The target is a DUF1697 domain-containing protein from Sphingomonadales.

Target sequence: MTRYCAFFASLIVGGDRLSMADLRYAFEREELENAETVISSGNVLFDYEERPSEGLEELLAYLLRDRFDLTAFVAVRKREEIRAAVEENPFVGSDDAFVHSVLLERQPTRQQFGRLVGDHGSIGAERLALGDRCLFVDFGGPMGESLLTMEFIEKRLACRGAARNVRSLARIVAKM

Starting minibinder sequence: RITLVEYLEGLAKELPPEKRREFEGAMARLKASGGKDPDALDYIMNLLNEEHGDNIDEDYERLQ

Folding the sequences together gives this model.
């Protein structure tokens, strides 16, 4: 058995937030065992037979669509992958309060990343780097009025993502 | 009855100045999304859990 975390990009279906109790129950009925919601909304720990994370993302997409009509992206990562999303983030160590990692649905091409960087360079000072199915972001300050939205990112990378601050990711790893 | 935003803003009154600035940035982004930005929400929850303990989400749900 391997410990995974599911990172929800949204819990909203039809204007309502999904219940954490209903999510845990649904996970356990599908053999996603020992389901725990982490104190951060939209992070669900579970045990499953070791599989490529992409395969589990497909399983969860089917389950969540079928049971809840949820179509938002849900990223799945094992402990080592989450640790890498923190440790390989080149902006960790500057001011981690403003450093995020975006867990991506697919690996963007270098050309897609180049488009994101090129388009972003005229709208803000955030720093960007590409990792393994992960976009690293340094907001360099409070995220409040940043124009670097998930919509902006997803359109240019041509894939969906689930973003989390690196402090949140480190805490999730510690609970795994 | 209170909204999630009102509840979180209430908890934030006791934050130190540096953490208050972090909270305000994430809250502005959350409000701009109509409450639908999970990165902003997750950030706020973790920030407040550092100050108030790990039960904030459950405590809010009990108030509903």
């Amino acid at each position: 058995m391997t410990r995974y975390c599911a990172f929800f990009a949204s819990l909203i279906v039809g204007g309502d937030r999904l219940s954490m109790a209903d999510l845990r129950y649904a996970f356990e009925r599908e053999e996603l065992e020992n389901a725990e919601t982490v104190i951060s909304s939209g992070n669900v720990l579970f045990d499953y037979e070791e599989r490529p994370s992409e395969g589990l993302e497909e399983l969860l997409a089917y389950l969540l669509r079928d049971r809840f009509d949820l179509t938002a992206f849900v990223a799945v990562r094992k402990r080592e992958e989450i640790r890498a999303a923190v440790e390989e983030n080149p902006f960790v160590g500057s001011d981690d309060a403003f450093v995020h990692s975006v867990l991506l649905e697919r690996q963007p091409t270098r050309q897609q990343f180049g488009r994101l960087v090129g388009d972003h360079g005229s709208i803000g000072a955030e720093r960007l780097a590409l990792g393994d199915r992960c976009l690293f972001v340094d907001f360099g300050g409070p995220m409040g009025e940043s124009l670097l939205t998930m919509e902006f990112i997803e359109k240019r990378l041509a894939c969906r993502g689930a973003a989390r601050n690196v402090r949140s990711l480190a805490r999730i790893v510690a609970k795994m | 009855r209170i909204t999630l935003v009102e509840y979180l803003e209430g908890l934030a009154k006791e934050l130190p100045p540096e953490k208050r600035r972090e909270f305000e940035g994430a809250m502005a982004r959350l409000k701009a999304s109509g409450g639908k930005d999970p990165d902003a929400l997750d950030y706020i929850m973790n920030l407040l859990n550092e100050e108030h303990g790990d039960n904030i989400d459950e405590d809010y749900e009990r108030l509903q």

All structures and outcomes described here come from computation, and none has been measured in an experiment.

## Step 1: N49→S

It seems from the prediction that the N49→S variant binds the target less strongly than the reference, meaning the best design so far, here the starting binder. N49, in binder helix 3, only grazes target I39. With the shorter serine, the binder cannot be placed reliably on the target. So faint a contact hardly explains the loss. N49 stays.

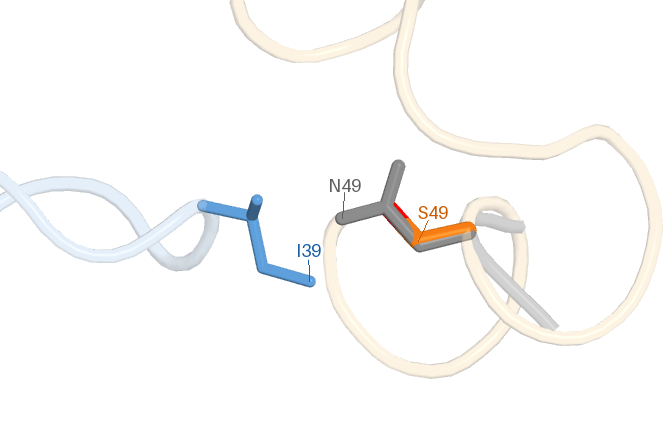
N49→S beside target I39, overlaid on the earlier pose, with the old side chain gray, the new one orange and the target residue blue. In every panel, a dashed line is a polar contact in that particular model; the discussion ignores those that don't recur across predictions.

## Step 2: N46→Y

After N46→Y, predicted binding of the target deteriorates. N46, in binder helix 3, rests against target S168 and forms a hydrogen bond with it. The tyrosine variant has no well-defined binding position, perhaps because a large ring cannot reproduce that close polar contact. The change is dropped.

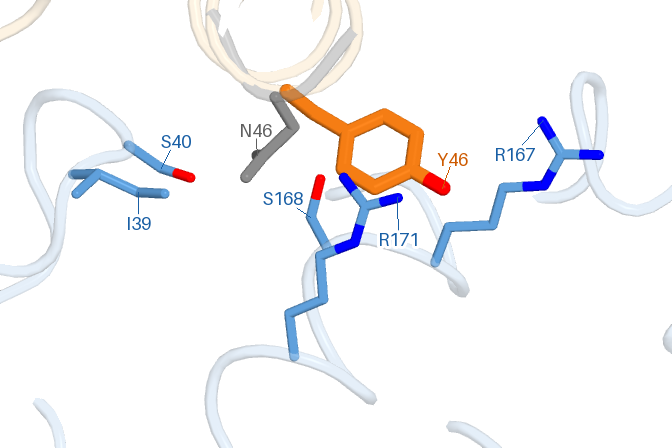
N46→Y, overlaid on the earlier pose, near target S40, R167 and S168.

## Step 3: R29→Y

The binder is altered by R29→Y, and its modelled grip on the target loosens. R29, in binder helix 2, lies against target M143, while the variant gives no dependable complex. A rigid ring may be a poor substitute for arginine's long, flexible, charged side chain. R29 is kept.

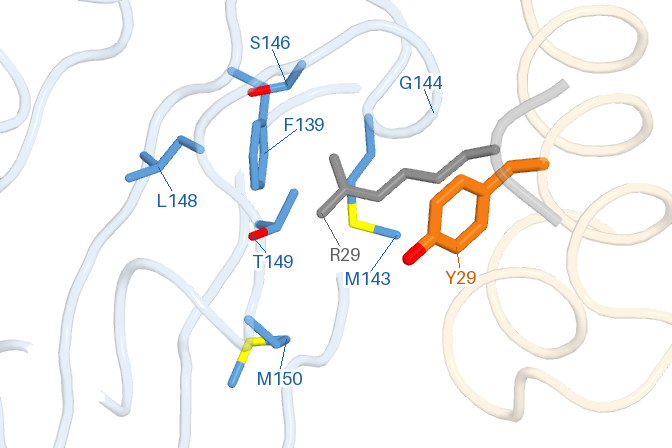
R29→Y near target M143, L148 and T149.

## Step 4: E61→M

The E61→M change probably compromises predicted affinity. E61, in binder helix 4, only brushes target M20. Methionine might seem a natural partner for another methionine, but the variant's placement is uncertain, and the contacts offer no clear reason. E61 remains.

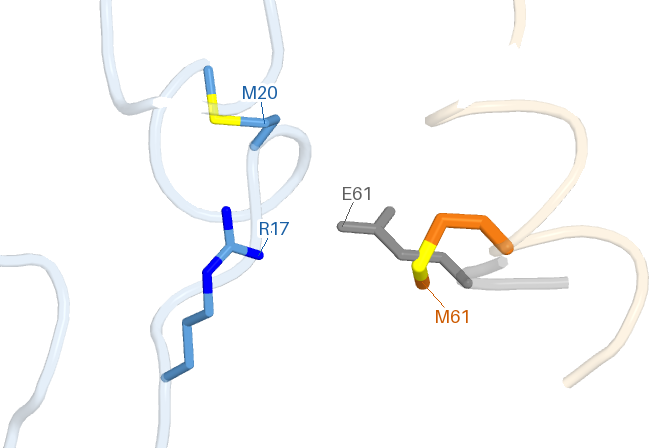
E61→M near target R17 and M20.

## Step 5: N46→M

The binder bearing N46→M underperforms the reference in the prediction. Methionine is more flexible than tyrosine, yet it too leaves the complex poorly defined. Both replacements remove the amide that hydrogen-bonds to target S168, which suggests that a compact polar group suits this site. N46 is retained.

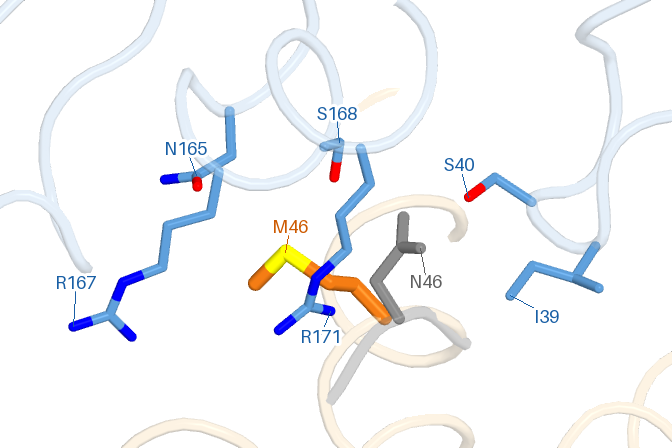
N46→M, overlaid on the earlier pose, near target N165, R167 and S168.

## Step 6: R29→I

With R29→I, binding is expected to decrease relative to the reference. A hydrophobic side chain could in principle suit target M143, but no trustworthy arrangement emerges. The shorter, branched isoleucine may lack arginine's reach. The reference is unchanged.

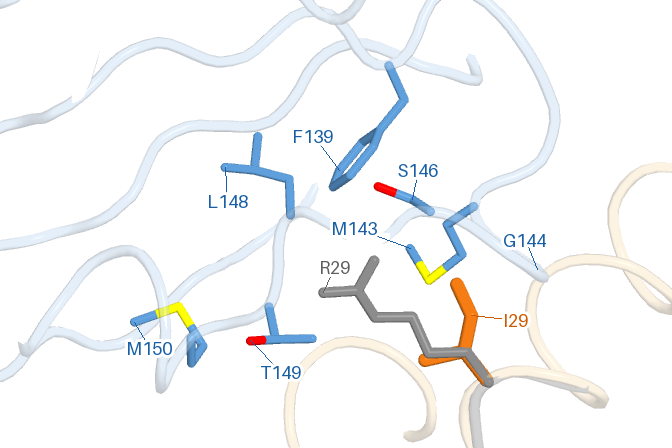
R29→I, overlaid on the earlier pose, near target M143, L148 and T149.

## Step 7: R29→A

The R29→A variant appears, as modelled, to bind less strongly than the reference. Alanine removes most of the side chain that meets target M143, and the binder finds no settled position. Since a small residue also does worse, crowding alone is unlikely to explain the losses here. R29 stays.

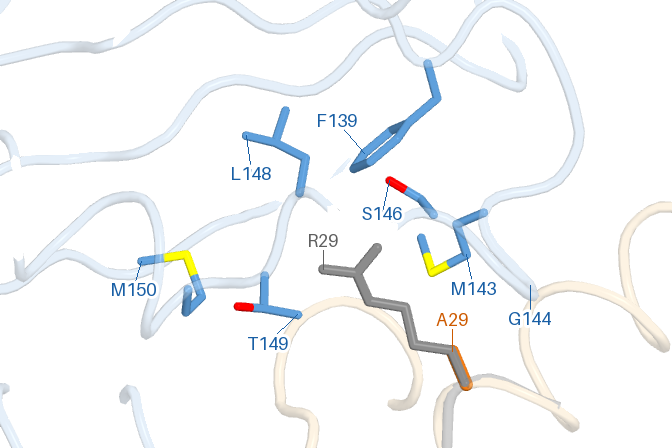
R29→A, overlaid on the earlier pose, near target M143, G144 and S146.

## Step 8: R29→V

Computed binding deteriorates after R29→V. Again, no reliable complex shows anything replacing the contact with target M143. Aromatic, branched and small replacements all fall short, so arginine's length, its charged tip or both probably matter. Arginine is kept.

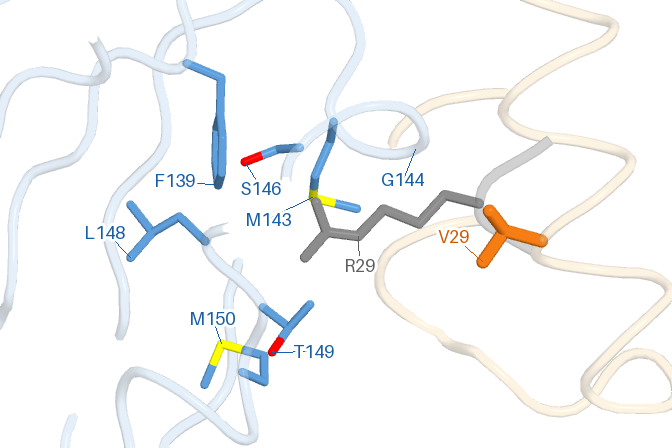
R29→V near target F139, M143 and M150.

## Step 9: K13→A

Altering the binder by K13→A loosens its predicted grip. K13, in binder helix 1, has no consistent partner on the target, yet the alanine variant cannot be positioned with confidence. The contacts do not explain this result. The starting binder remains the reference.

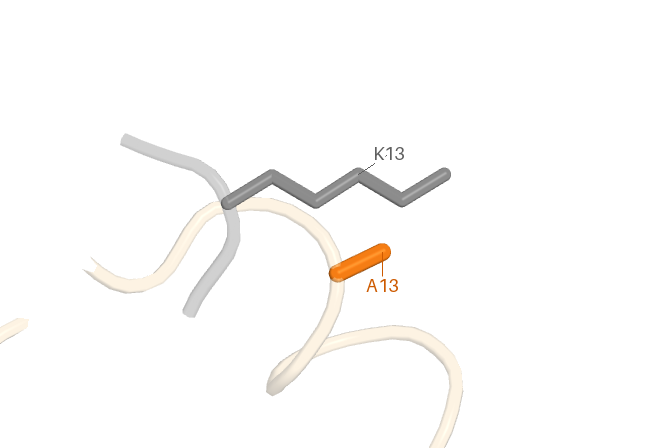
K13→A, with no target residue close enough to be drawn.

## Step 10: D39→L

The D39→L change greatly boosts predicted affinity. D39, in binder helix 3, hydrogen-bonds to target H100 and touches A163. Leucine gives up the hydrogen bond but still meets both residues, and it also nestles against target F139, M143 and M150. These largely nonpolar surroundings suggest the reason: burying a carboxylate is costly, whereas burying leucine is favorable.

Elsewhere, binder T3 meets target D16, the backbone of binder G35 hydrogen-bonds to target S10, and binder P38 reaches target M150. Binder L41 loses contact with target S41. The L39 variant becomes the reference.

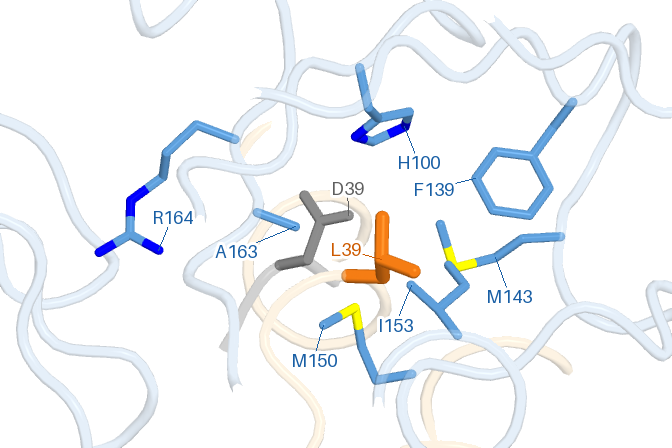
D39→L among target H100, F139, M143, M150 and A163.

## Step 11: L39→Y

The binder bearing L39→Y is predicted to underperform the reference. Tyrosine keeps leucine's partners and extends to target V102 and I153. Binder A26 and L41 regain target M143 and S41, respectively, while binder R29 trades packing against M143 for a hydrogen bond to its backbone. Binder E61 loses a hydrogen bond to the backbone of target M20.

More contacts need not mean a better fit: the larger ring may shift the binder or bury its hydroxyl unfavorably. L39 stays.

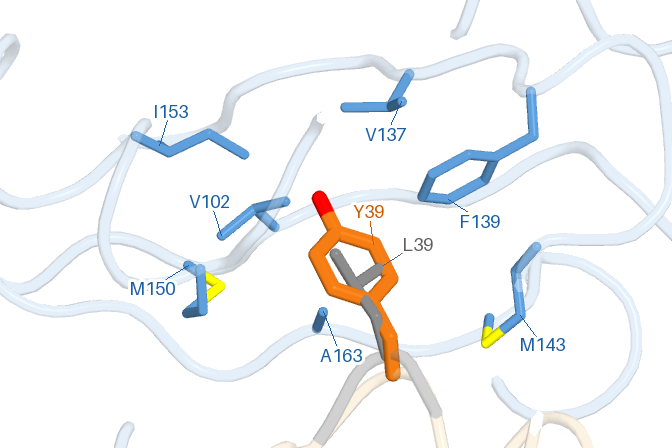
L39→Y among target V102, F139, M143, M150 and I153.

## Step 12: L39→S

With L39→S, binding is expected to fall far below that of the reference. Leucine's contacts around target F139, M143 and M150 give way to an ill-defined complex. Serine is presumably too small and polar to fill this pocket. Of the residues compared here, only leucine combines moderate size with a wholly nonpolar side chain, and it is retained.

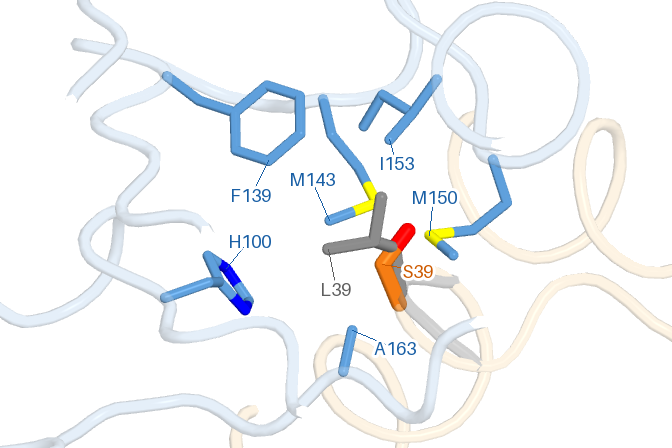
L39→S, overlaid on the earlier pose, among target H100, F139, M143 and M150.

## Step 13: E61→R

The modelled E61→R variant seems to bind less strongly than the reference. In the current reference, binder E61 forms a salt bridge with target R17, touches target M20 and accepts a hydrogen bond from its backbone. Arginine merely skims target A21, plausibly because a positive charge is repelled by R17 and cannot accept that bond.

Binder D57 picks up a bond to the M20 backbone and binder M45 meets target S41, but binder T3 and G35 lose their respective contacts with target D16 and S10. E61 is kept.

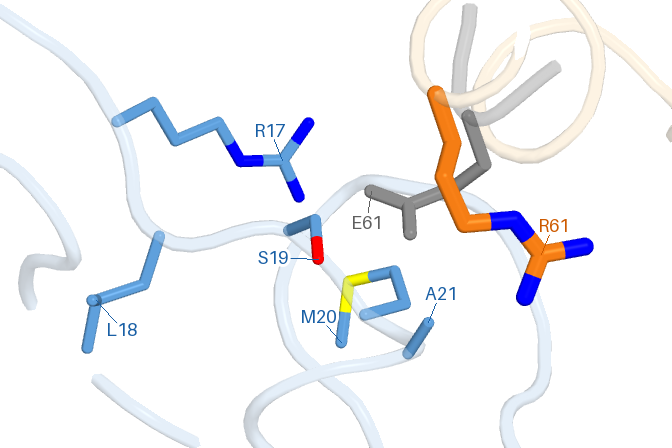
E61→R near target R17, M20 and A21.

## Step 14: P38→S

Predicted binding improves after P38→S. P38, at the start of binder helix 3, sits against target A9, M150 and A163. Serine lets go of M150, keeps the others and adds a hydrogen bond to the A163 backbone, which proline cannot donate.

Nearby, binder D37 gains a hydrogen bond to the backbone of target M150, and binder L41 meets target S10. The benefit may come from these adjustments together. S38 joins L39 in the reference.

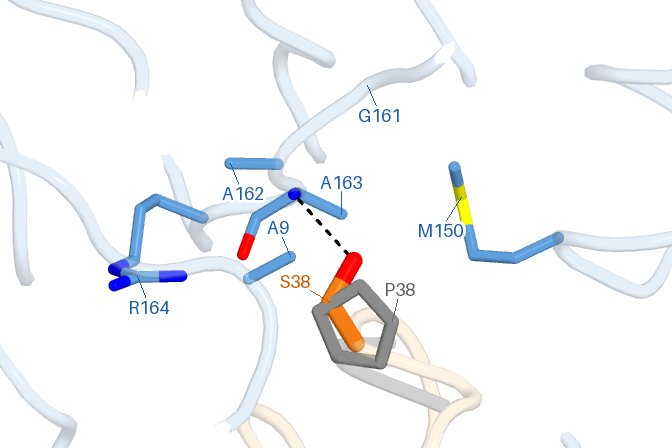
P38→S near target A9, M150 and A163.

## Step 15: D54→W

The binder is altered by D54→W, and its computed grip stays about as it was. D54, in a binder loop, forms a salt bridge with target R171 and hydrogen-bonds through its backbone to target S40. Tryptophan instead leans on target I39 and R171.

Binder Y60 gains contact with target R17, while binder T3 and E61 lose hydrogen bonds to the backbones of target G15 and M20. New packing apparently offsets the lost polar contacts. The change is not carried forward.

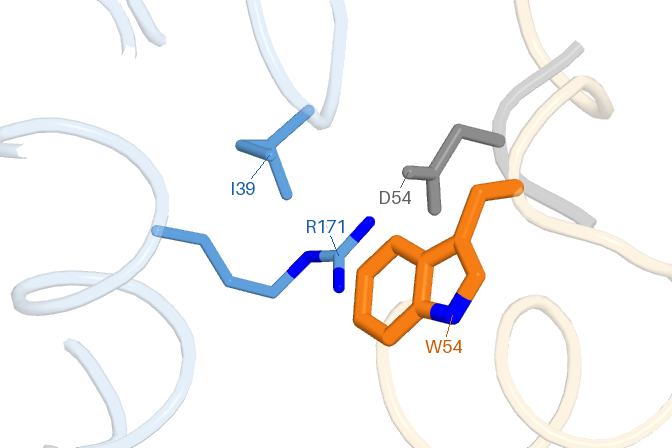
D54→W beside target I39 and R171.

## Step 16: G35→Y

The G35→Y change boosts predicted affinity. G35, in the binder loop before helix 3, hydrogen-bonds through its backbone to target S10. Tyrosine preserves that bond and lies against target I12, G14 and G15. Glycines leave a loop's backbone exposed, probably offering a good surface for a flat ring. Although binder T3 loses its packing and hydrogen bond with target G15, the balance is favorable, and Y35 enters the reference.

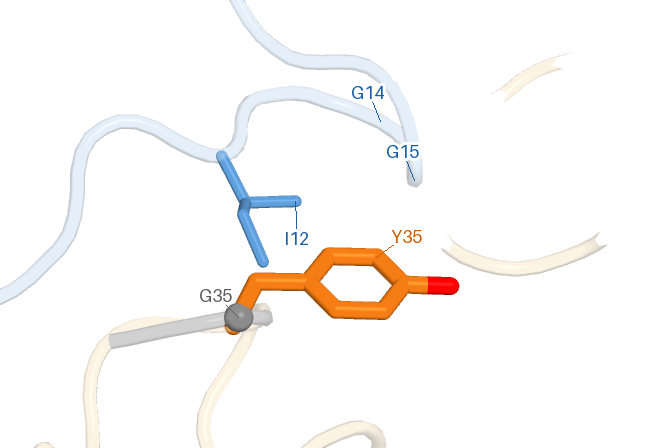
G35→Y beside target I12, G14 and G15.

## Step 17: E22→Y

The binder bearing E22→Y is predicted to perform much like the reference. E22, in binder helix 2, now rests against target P142, and tyrosine does the same. Rings often pair well with proline, but this one finds no additional partner and appears to add little. E22 stays.

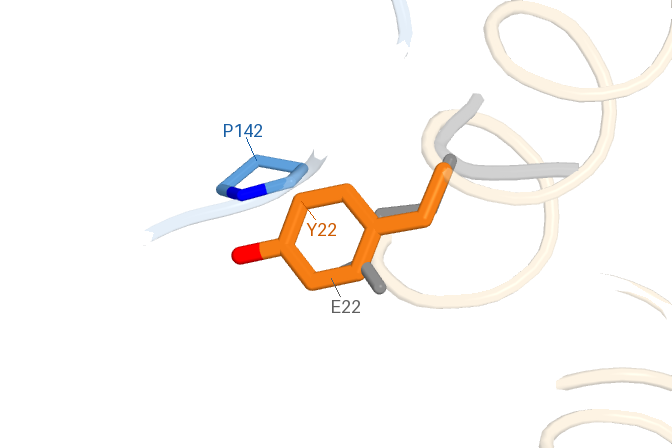
E22→Y beside target P142.

## The resulting design

The best design of the series carries G35→Y, P38→S and D39→L. It is predicted to bind far better than the starting binder, and its interface is modelled with confidence.

Final sequence: RITLVEYLEGLAKELPPEKRREFEGAMARLKASGYKDSLALDYIMNLLNEEHGDNIDEDYERLQ

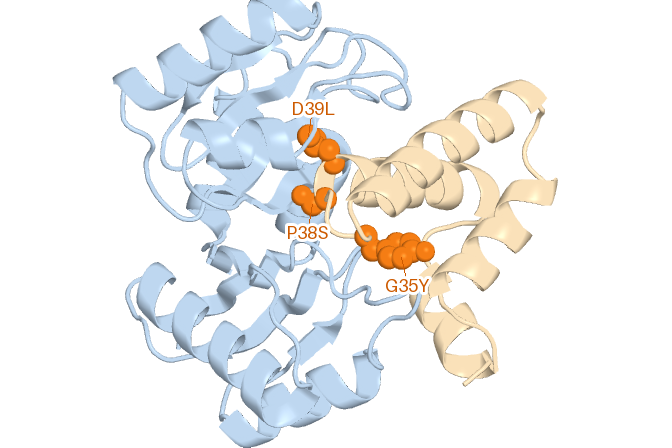
The final complex, with the target pale blue, the binder pale orange and the side chains that differ from the start as orange spheres.

## What the target wants from a binder

Above all, the predictions favor a medium-sized nonpolar side chain at binder position 39, where leucine fits among target H100, F139, M143, M150 and A163. They also favor a small hydrogen-bonding residue at 38, facing the target's A163 backbone, and an aromatic ring at 35, against target I12, G14 and G15.

Around this core, they favor keeping the binder's polar contacts: the long R29, which in the final complex bonds to the backbones of target M143 and L148; the compact N46, paired with target S168; and the acidic E61, beside target R17 and M20. Binder positions 22 and 54 tolerate the aromatic residues tested, without clear gain.

The changes to avoid, on these predictions, are aspartate, serine or tyrosine at 39, shorter or uncharged replacements at 29, bulky ones at 46, and reversal, or probably removal, of the charge at 61. Binder K13 and N49 are also preferred to the replacements tried, although their contacts do not show why.